Binding YxiS, a protein from Bacillales, posed a mixed chemical problem. The chosen site combined a greasy patch, which rewards nonpolar side chains, with a rim of acidic and polar residues, which rewards charge and hydrogen bonding. A binder had to satisfy both without placing either kind of side chain in the wrong surroundings. The binder here was a minibinder of 81 residues. Structures and outcomes alike were computed, not measured, and any of the predicted effects could be mistaken.

Target sequence, YxiS: MNSKEMEQIIIERYKQDEDTMILVFAQWCVNHGLDAVELYMRAYPHQVSNGRLLETLALTAPKEEAGDIDDETVLQVLSLFGNEELAFVVSEEIDRRLKNNR

Starting binder sequence: MSKAEEVLEALEKVAPLIPENGDILKDPKVSRKVKLIFVIVILSELIKAMRGGGKLDEEEKEIIREIMKILIEALDEVAKS

Predicted starting complex, target first:
Amino acid sequence: MNSKEMEQIIIERYKQDEDTMILVFAQWCVNHGLDAVELYMRAYPHQVSNGRLLETLALTAPKEEAGDIDDETVLQVLSLFGNEELAFVVSEEIDRRLKNNR
Amino acid sequence: MSKAEEVLEALEKVAPLIPENGDILKDPKVSRKVKLIFVIVILSELIKAMRGGGKLDEEEKEIIREIMKILIEALDEVAKS
Repeated sequence: MNSKEMEQIIIERYKQDEDTMILVFAQWCVNHGLDAVELYMRAYPHQVSNGRLLETLALTAPKEEAGDIDDETVLQVLSLFGNEELAFVVSEEIDRRLKNNR
Repeated sequence: MSKAEEVLEALEKVAPLIPENGDILKDPKVSRKVKLIFVIVILSELIKAMRGGGKLDEEEKEIIREIMKILIEALDEVAKS
């Protein structure tokens, strides 16, 4: 299998699995003291259950043990998954933080 | 030992869950986007393993937790490079 074929397989694989996107989002929330459930519900107000999000939150590390996740990192990951709803909510929170730190 | 080498050694202990594609992270010809996706795929497999209903003993779970912390740091570094 050549490098181009491997890249295509990897890209198709991530499109089928949102758990990692949720993990990166959840860890970013933990690092900034944000309520991941609240932000997720803002992006997806019609969802009945947050079980997958809660299971993923259990896999996050405390802020003191986790490395930094830049705002651009979380936005790039969400963009790779095509998740515009969550990316918009995240960008709003980033904008609010930056305006409050003027 | 580098963070990448440490990740690869730890992944060998749970290798049935992950494709053998570690050379992608070291290849300067591979784009930043593809390196990000590779790390994301590995994290996805580790999340599935942690959910897998007790196939892993406690030592293996702790190794996976450490790998996940390292992979999140690597994800951030790749995204910023």

On the target, I10, L23, V24, V77, L80 and F81 supplied much of the nonpolar surface, while D17, D19, E64, E65 and D70 supplied negative charge. The binder met them mainly through its helices 2 and 3. Each candidate below was compared with the running best, which at first was the starting design.

Candidate 1: S44Y

The mutation S44Y, in the middle of helix 2, was predicted to weaken binding. In the starting design, S44 hydrogen-bonded to the target's D17, and its backbone hydrogen-bonded to T20. The model reached no reliable placement for Y44, so its new contacts cannot be read. Tyrosine is far bulkier than serine, and lack of room may have been the difficulty. The starting design stayed the running best.

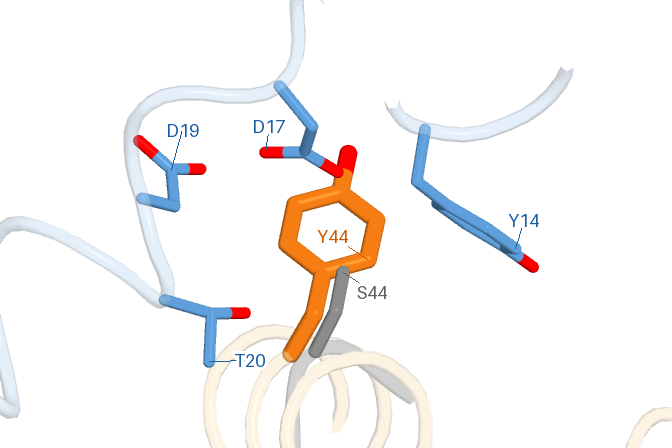
Close-up of S44Y, with the old side chain in gray, the new one in orange and target residues Y14, D17, D19 and T20 in blue. Here and below, any dashes link polar atoms that lie close in one sampled model; the text follows the consensus of the predictions, so the two can differ.

Candidate 2: L36R

L36R, also in helix 2, came out behind in the prediction. L36 had packed against the target's L80, a contact between two nonpolar side chains. Arginine brought a positive charge to that spot, which probably suited L80 poorly, though the variant's pose was too uncertain to show where R36 went. The mutation was not kept.

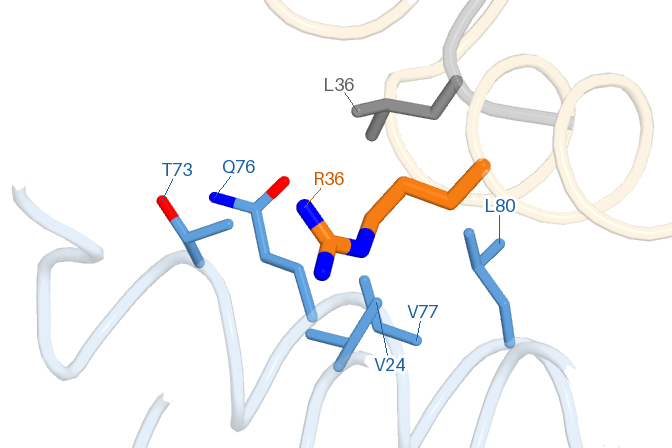
Close-up of L36R, laid onto the earlier design's pose, near target residues V24, T73, Q76, V77 and L80.

Candidate 3: K33M/I40Y/L43F

This candidate combined K33M, I40Y and L43F, all in helix 2, and was predicted to be tolerated, with binding about level. K33 had packed on L80; M33 lay instead against S3, M6, E7 and I10. I40 had touched T20 and F81, whereas Y40 packed on R13 and Y14. F43 exchanged T20 for L23. The binder shifted on the target, gaining a salt bridge from K29 to E7 but losing the hydrogen bond from R51 to T56. Gains and losses may have offset each other, and the separate effects cannot be told apart. The starting design remained the reference.

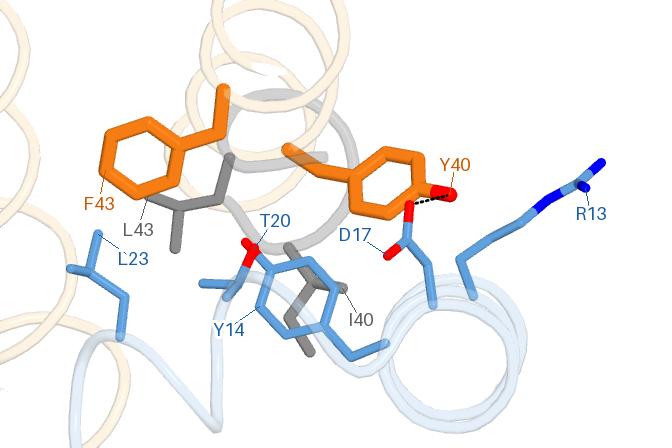
Close-up of I40Y and L43F, with the old binder laid onto the new pose, near target residues R13, Y14, D17, T20 and L23.

Candidate 4: L75N

L75N, in helix 3, was predicted to be damaging. L75 had packed on the target's V77. Asparagine is polar and offers less nonpolar surface to a valine, a likely reason for the loss, although no dependable pose emerged to confirm it. The running best was unchanged.

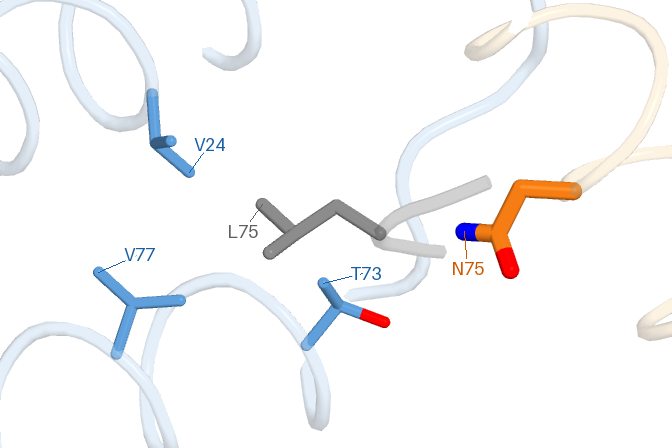
Close-up of L75N, laid onto the earlier design's pose, near target residues V24, T73 and V77.

Candidate 5: M68Y

M68Y, in helix 3, was predicted to strengthen binding. M68 had made only marginal contact with L23. Y68 packed on L23, Q27 and A61 and also hydrogen-bonded to Q27. An aromatic ring with a polar hydroxyl plausibly suited this mixed surface better than methionine. Nearby, R65 gained a hydrogen bond to the backbone of L59. M68Y was carried forward, making this the new running best.

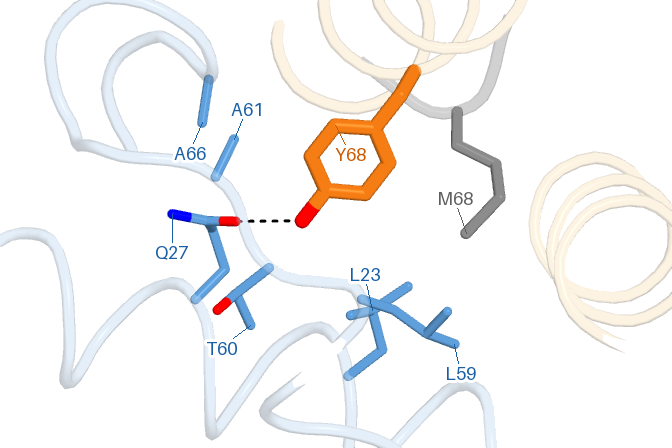
Close-up of M68Y near target residues L23, Q27, L59, T60, A61 and A66.

Candidate 6: K69R/L75S/A79P

K69R, L75S and A79P, all in helix 3, together left the candidate far behind in the prediction. Before the change, K69 packed on E65 and A66, L75 on V24, T73 and V77, and A79 on T73, with its backbone hydrogen-bonded to Q76. No trustworthy arrangement was found afterwards. Serine is smaller and more polar than leucine, and proline commonly disrupts helices, so either could have contributed; the grouping leaves the share of each unknown. None was retained.

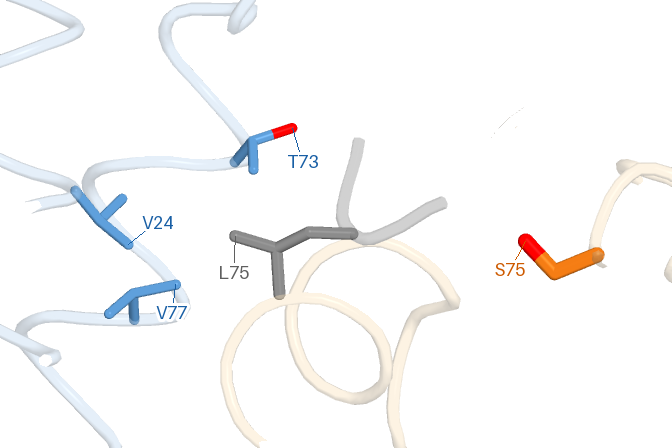
Close-up of L75S, laid onto the earlier design's pose, near target residues V24, T73 and V77.

Candidate 7: L75I/D76Y/A79T

The helix 3 mutations L75I, D76Y and A79T were tried together and were predicted to weaken binding greatly. D76 had hydrogen-bonded to T73 and to the backbone of D70, despite lying close to D70's like charge. The model could not place the new side chains with confidence. Y76 was much larger than the aspartate it replaced, which may have mattered, but L75I and A79T could equally have contributed. The M68Y design stayed in front.

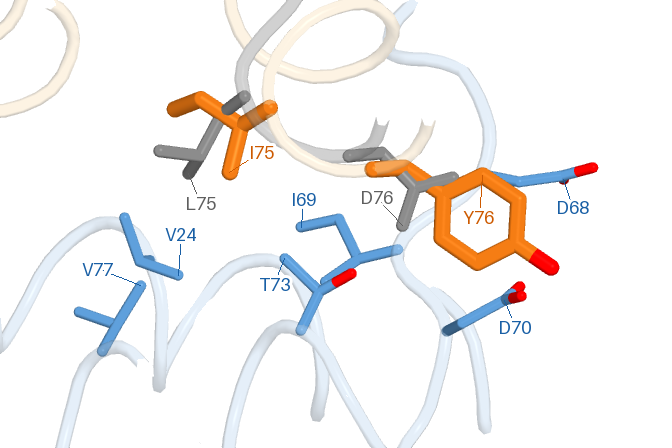
Close-up of D76Y and L75I, laid onto the earlier design's pose, near target residues V24, D68, I69, D70, T73 and V77.

Candidate 8: I47R

I47R, in helix 2, outperformed the running best in silico. I47 had packed on T20, L23 and L59. R47 kept its packing on L59, added A61, and hydrogen-bonded to the backbone of L59 and T60. Arginine's long, polar side chain probably suited a spot where nonpolar surface adjoined exposed backbone. The pose also shifted: D27 gained a hydrogen bond to S3, while L36 lost L80. I47R joined M68Y in the new running best.

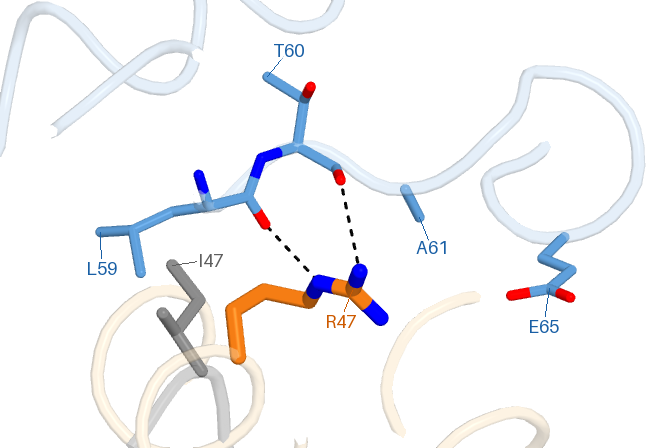
Close-up of I47R, with the old binder laid onto the new pose, near target residues L59, T60, A61 and E65.

Candidate 9: L36M

L36M was predicted to be neutral. In the running best, L36 packed on V77 and F81; M36 kept V77 but took up L80 in place of F81. Both side chains are nonpolar and similar in size, which fits the even result. K33 lost its packing on L80, while I40 gained V77. The mutation was not adopted.

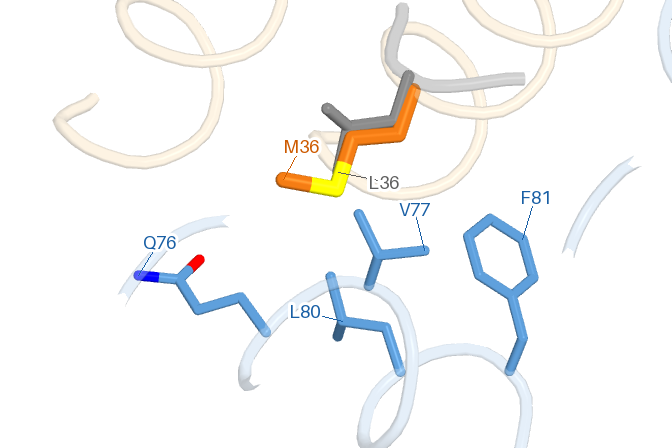
Close-up of L36M near target residues Q76, V77, L80 and F81.

Candidate 10: R32K/R65K/K80R

Three exchanges of one positive residue for another, R32K in helix 2 with R65K and K80R in helix 3, were together predicted to be advantageous. R32 had scarcely met Q76, whereas K32 hydrogen-bonded to it. K65 preserved the salt bridge to E65, and R80 preserved the one to D70. Keeping the charges opposite these acids was chemically sensible, but the improvement cannot be assigned to any single mutation. All three were carried forward.

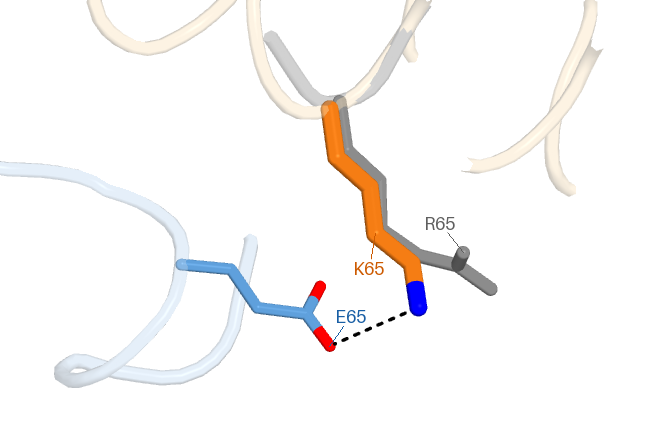
Close-up of R65K near target residue E65.

Candidate 11: I40Q/A79H

I40Q, in helix 2, and A79H, in helix 3, formed a pair that fell far behind in the prediction. I40 had packed on T20, M21, V24 and V77, and A79 on T73. Glutamine's polar side chain probably fitted I40's largely nonpolar surroundings poorly, but histidine was also much larger than alanine. With no reliable pose and no separate test of this pair, the blame stays shared. The running best held.

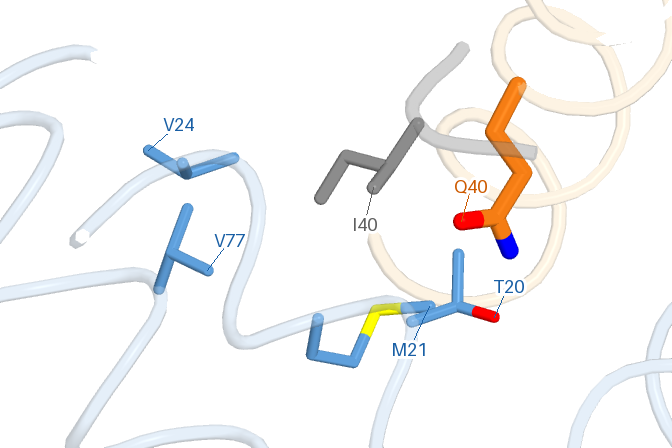
Close-up of I40Q, laid onto the earlier design's pose, near target residues T20, M21, V24 and V77.

Candidate 12: D76N

D76N was predicted to leave binding essentially unchanged. N76 kept the hydrogen bonds to T73 and the backbone of D70, and added one to the backbone of D68. It also removed the like charge facing D70. Why these apparent benefits brought no predicted gain is not clear from the contacts. D76 was kept.

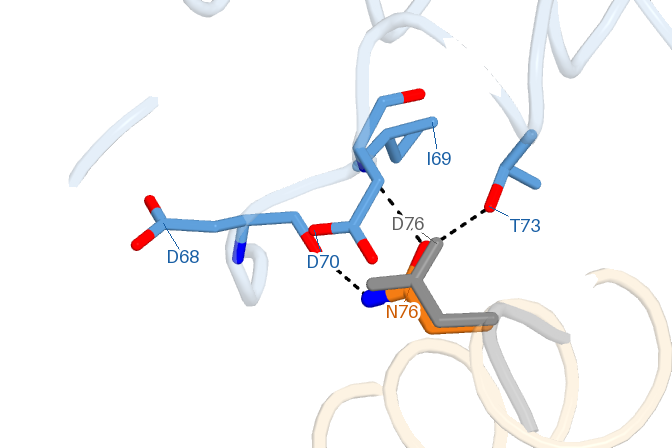
Close-up of D76N near target residues D68, I69, D70 and T73.

Candidate 13: I40W

I40W was predicted to be severely damaging. The isoleucine's contacts with T20, M21, V24 and V77 were the ones at stake, and the model gave no convincing placement for W40. Tryptophan is nonpolar too, so its greater bulk is the likelier problem. The running best kept I40.

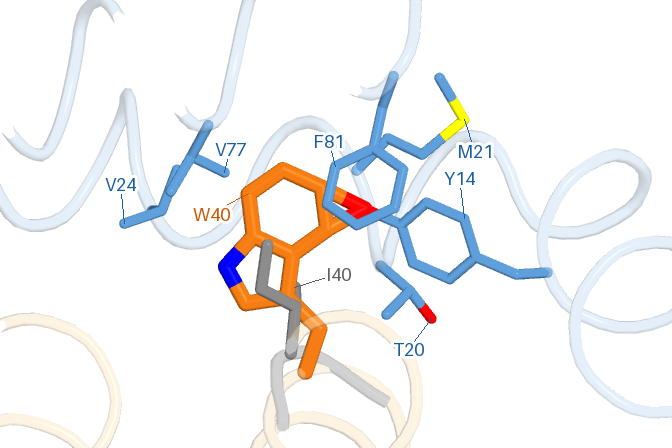
Close-up of I40W near target residues Y14, T20, M21, V24, V77 and F81.

Candidate 14: L36M/V41F

L36M returned, now joined by V41F, also in helix 2, and the pair came out ahead in the prediction. M36 packed on V77, L80 and F81, where L36 had reached only V77 and F81. Position 41 packed on R13 before and after, but phenylalanine offered a larger, aromatic surface. L36M alone had been neutral in an earlier background, which hints at a contribution from V41F without isolating it. Both mutations entered the new running best.

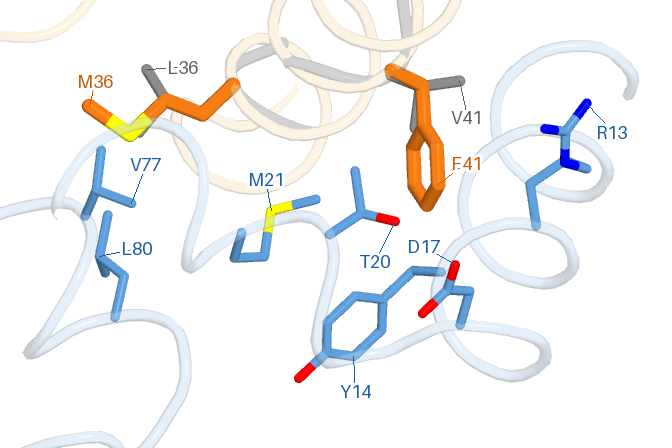
Close-up of L36M and V41F near target residues R13, Y14, D17, T20, M21, V77 and L80.

Candidate 15: S44G/I70L

S44G, in helix 2, and I70L, in helix 3, were predicted to weaken binding together. S44 now made only fringe contacts with T20, L23 and L59, and G44 lost the last of these. Position 70 had no steady contact with the target in either form. E45 lost its salt bridge to R13, though K48 gained one to D17. Glycine's tendency to loosen helices may have played a part. Neither mutation was kept.

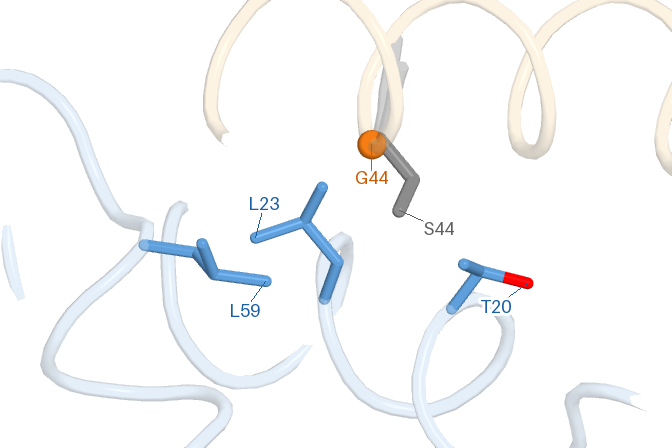
Close-up of S44G near target residues T20, L23 and L59.

Candidate 16: K33R

K33R, in helix 2, underperformed in silico. Both K33 and R33 carried a positive charge and packed on F81, so the local contact does not explain the result. Losses appeared elsewhere: D27 to S3, I37 to M21, and the salt bridge from E45 to R13. How the mutation caused them is unclear. Lysine was retained.

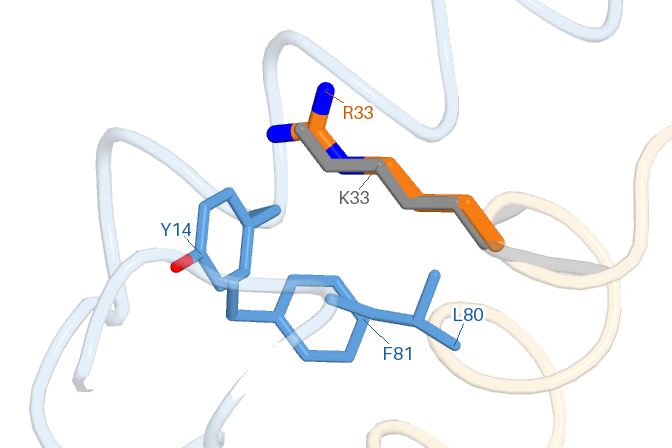
Close-up of K33R near target residues Y14, L80 and F81.

Candidate 17: S44G

Tested alone, S44G was again predicted to weaken binding. G44 retained only a slight contact with L23, and the binder lost I24's packing on M6, D27's hydrogen bond to S3 and E45's salt bridge to R13. The helix-loosening effect of glycine remains a possible reason, and I70L was evidently not needed for a predicted loss. S44 stayed.

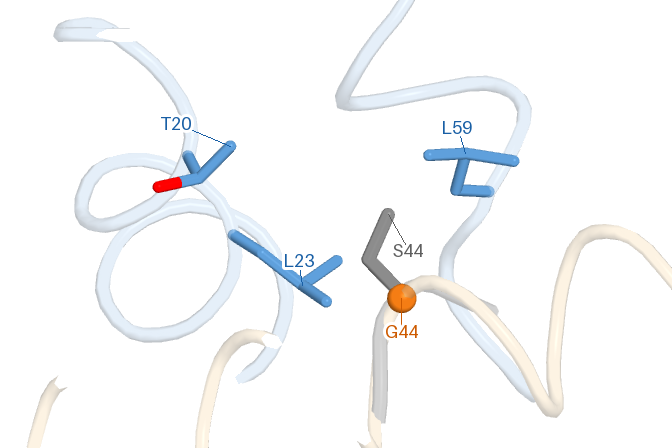
Close-up of S44G as a single mutation near target residues T20, L23 and L59.

Candidate 18: K33E/I37K/D76N

K33E and I37K, in helix 2, were combined with D76N, in helix 3, and the candidate fell behind in the prediction. E33 packed on L80 instead of F81. K37 gave up I10, Y14 and M21, keeping F81 and adding L80, while M36 lost V77 and F81. Placing a charged lysine in I37's mostly nonpolar setting was a probable cost. D76N had been neutral earlier, which points towards the other two without separating them. The running best was unchanged.

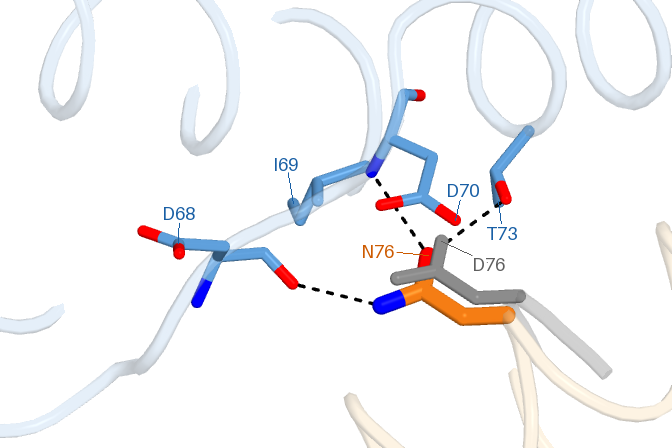
Close-up of D76N, from the candidate K33E/I37K/D76N, near target residues D68, I69, D70 and T73.

Candidate 19: R47M/I72L

R47M, in helix 2, and I72L, in helix 3, were together predicted to be strongly damaging. M47 kept its packing on L59 but lost A61 and the hydrogen bonds to the backbone of L59 and T60. L72 still packed on I69 and added A66. Methionine could not replace arginine's polar contacts, a likely reason for the setback, though I72L was not tested separately. The running best therefore stood.

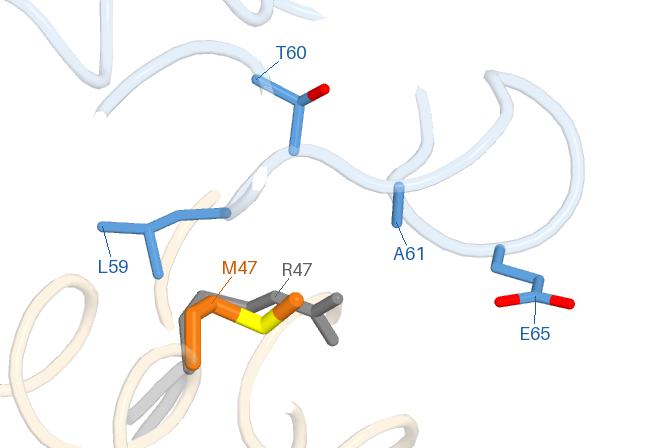
Close-up of R47M near target residues L59, T60, A61 and E65.

The resulting design

The overall best was the design from candidate 14, which carried R32K, L36M, V41F, I47R, R65K, M68Y and K80R relative to the start. It was predicted to bind far better than the starting design, with a confidently modelled interface.

Final binder sequence: MSKAEEVLEALEKVAPLIPENGDILKDPKVSKKVKMIFVIFILSELRKAMRGGGKLDEEEKEIIKEIYKILIEALDEVARS

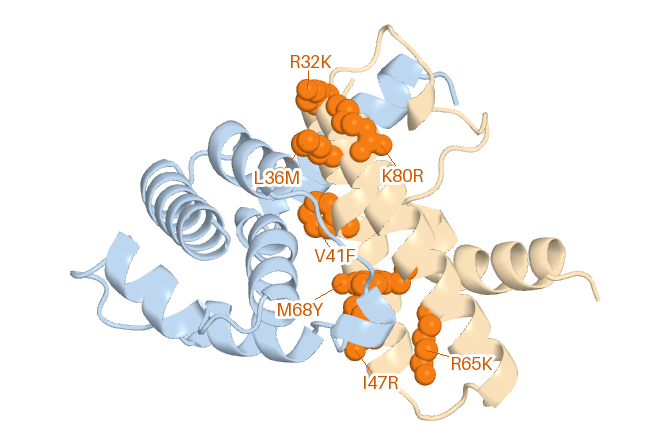
The whole final complex, with the target in pale blue, the binder in pale orange and the side chains that differ from the start as orange spheres.

What this target wants from a binder

The predictions favor a nonpolar core on helix 2, with M36, I37 and I40 facing V77, L80, F81 and their neighbors. Arginine at 36 was predicted to be harmful, and lysine at 37 belonged to a weakened combination. Position 40 seemed sensitive to size: tryptophan alone was strongly disfavored, although tyrosine was tolerated within a group in the starting background. On helix 3, L75 is best kept, since asparagine there was predicted to weaken binding; serine and isoleucine failed only in groups.

Around this core, the predictions favor side chains that can combine packing with polar contact. Y68 served Q27 and A61, and R47 served L59, A61 and the backbone of L59 and T60. Positive residues at 65 and 80 matched E65 and D70, while E45 matched R13. Phenylalanine at 41 appeared favorable against R13, with the doubt that it arrived alongside L36M.

Some positions reward restraint. S44 was preferred to both tyrosine and glycine, and K33 to arginine, even where contacts gave little explanation. D76 could become asparagine without a predicted change, but tyrosine there appeared only in a failed group. A79 is best left small as a precaution, because proline, threonine and histidine were all tried only in combinations that fared much worse.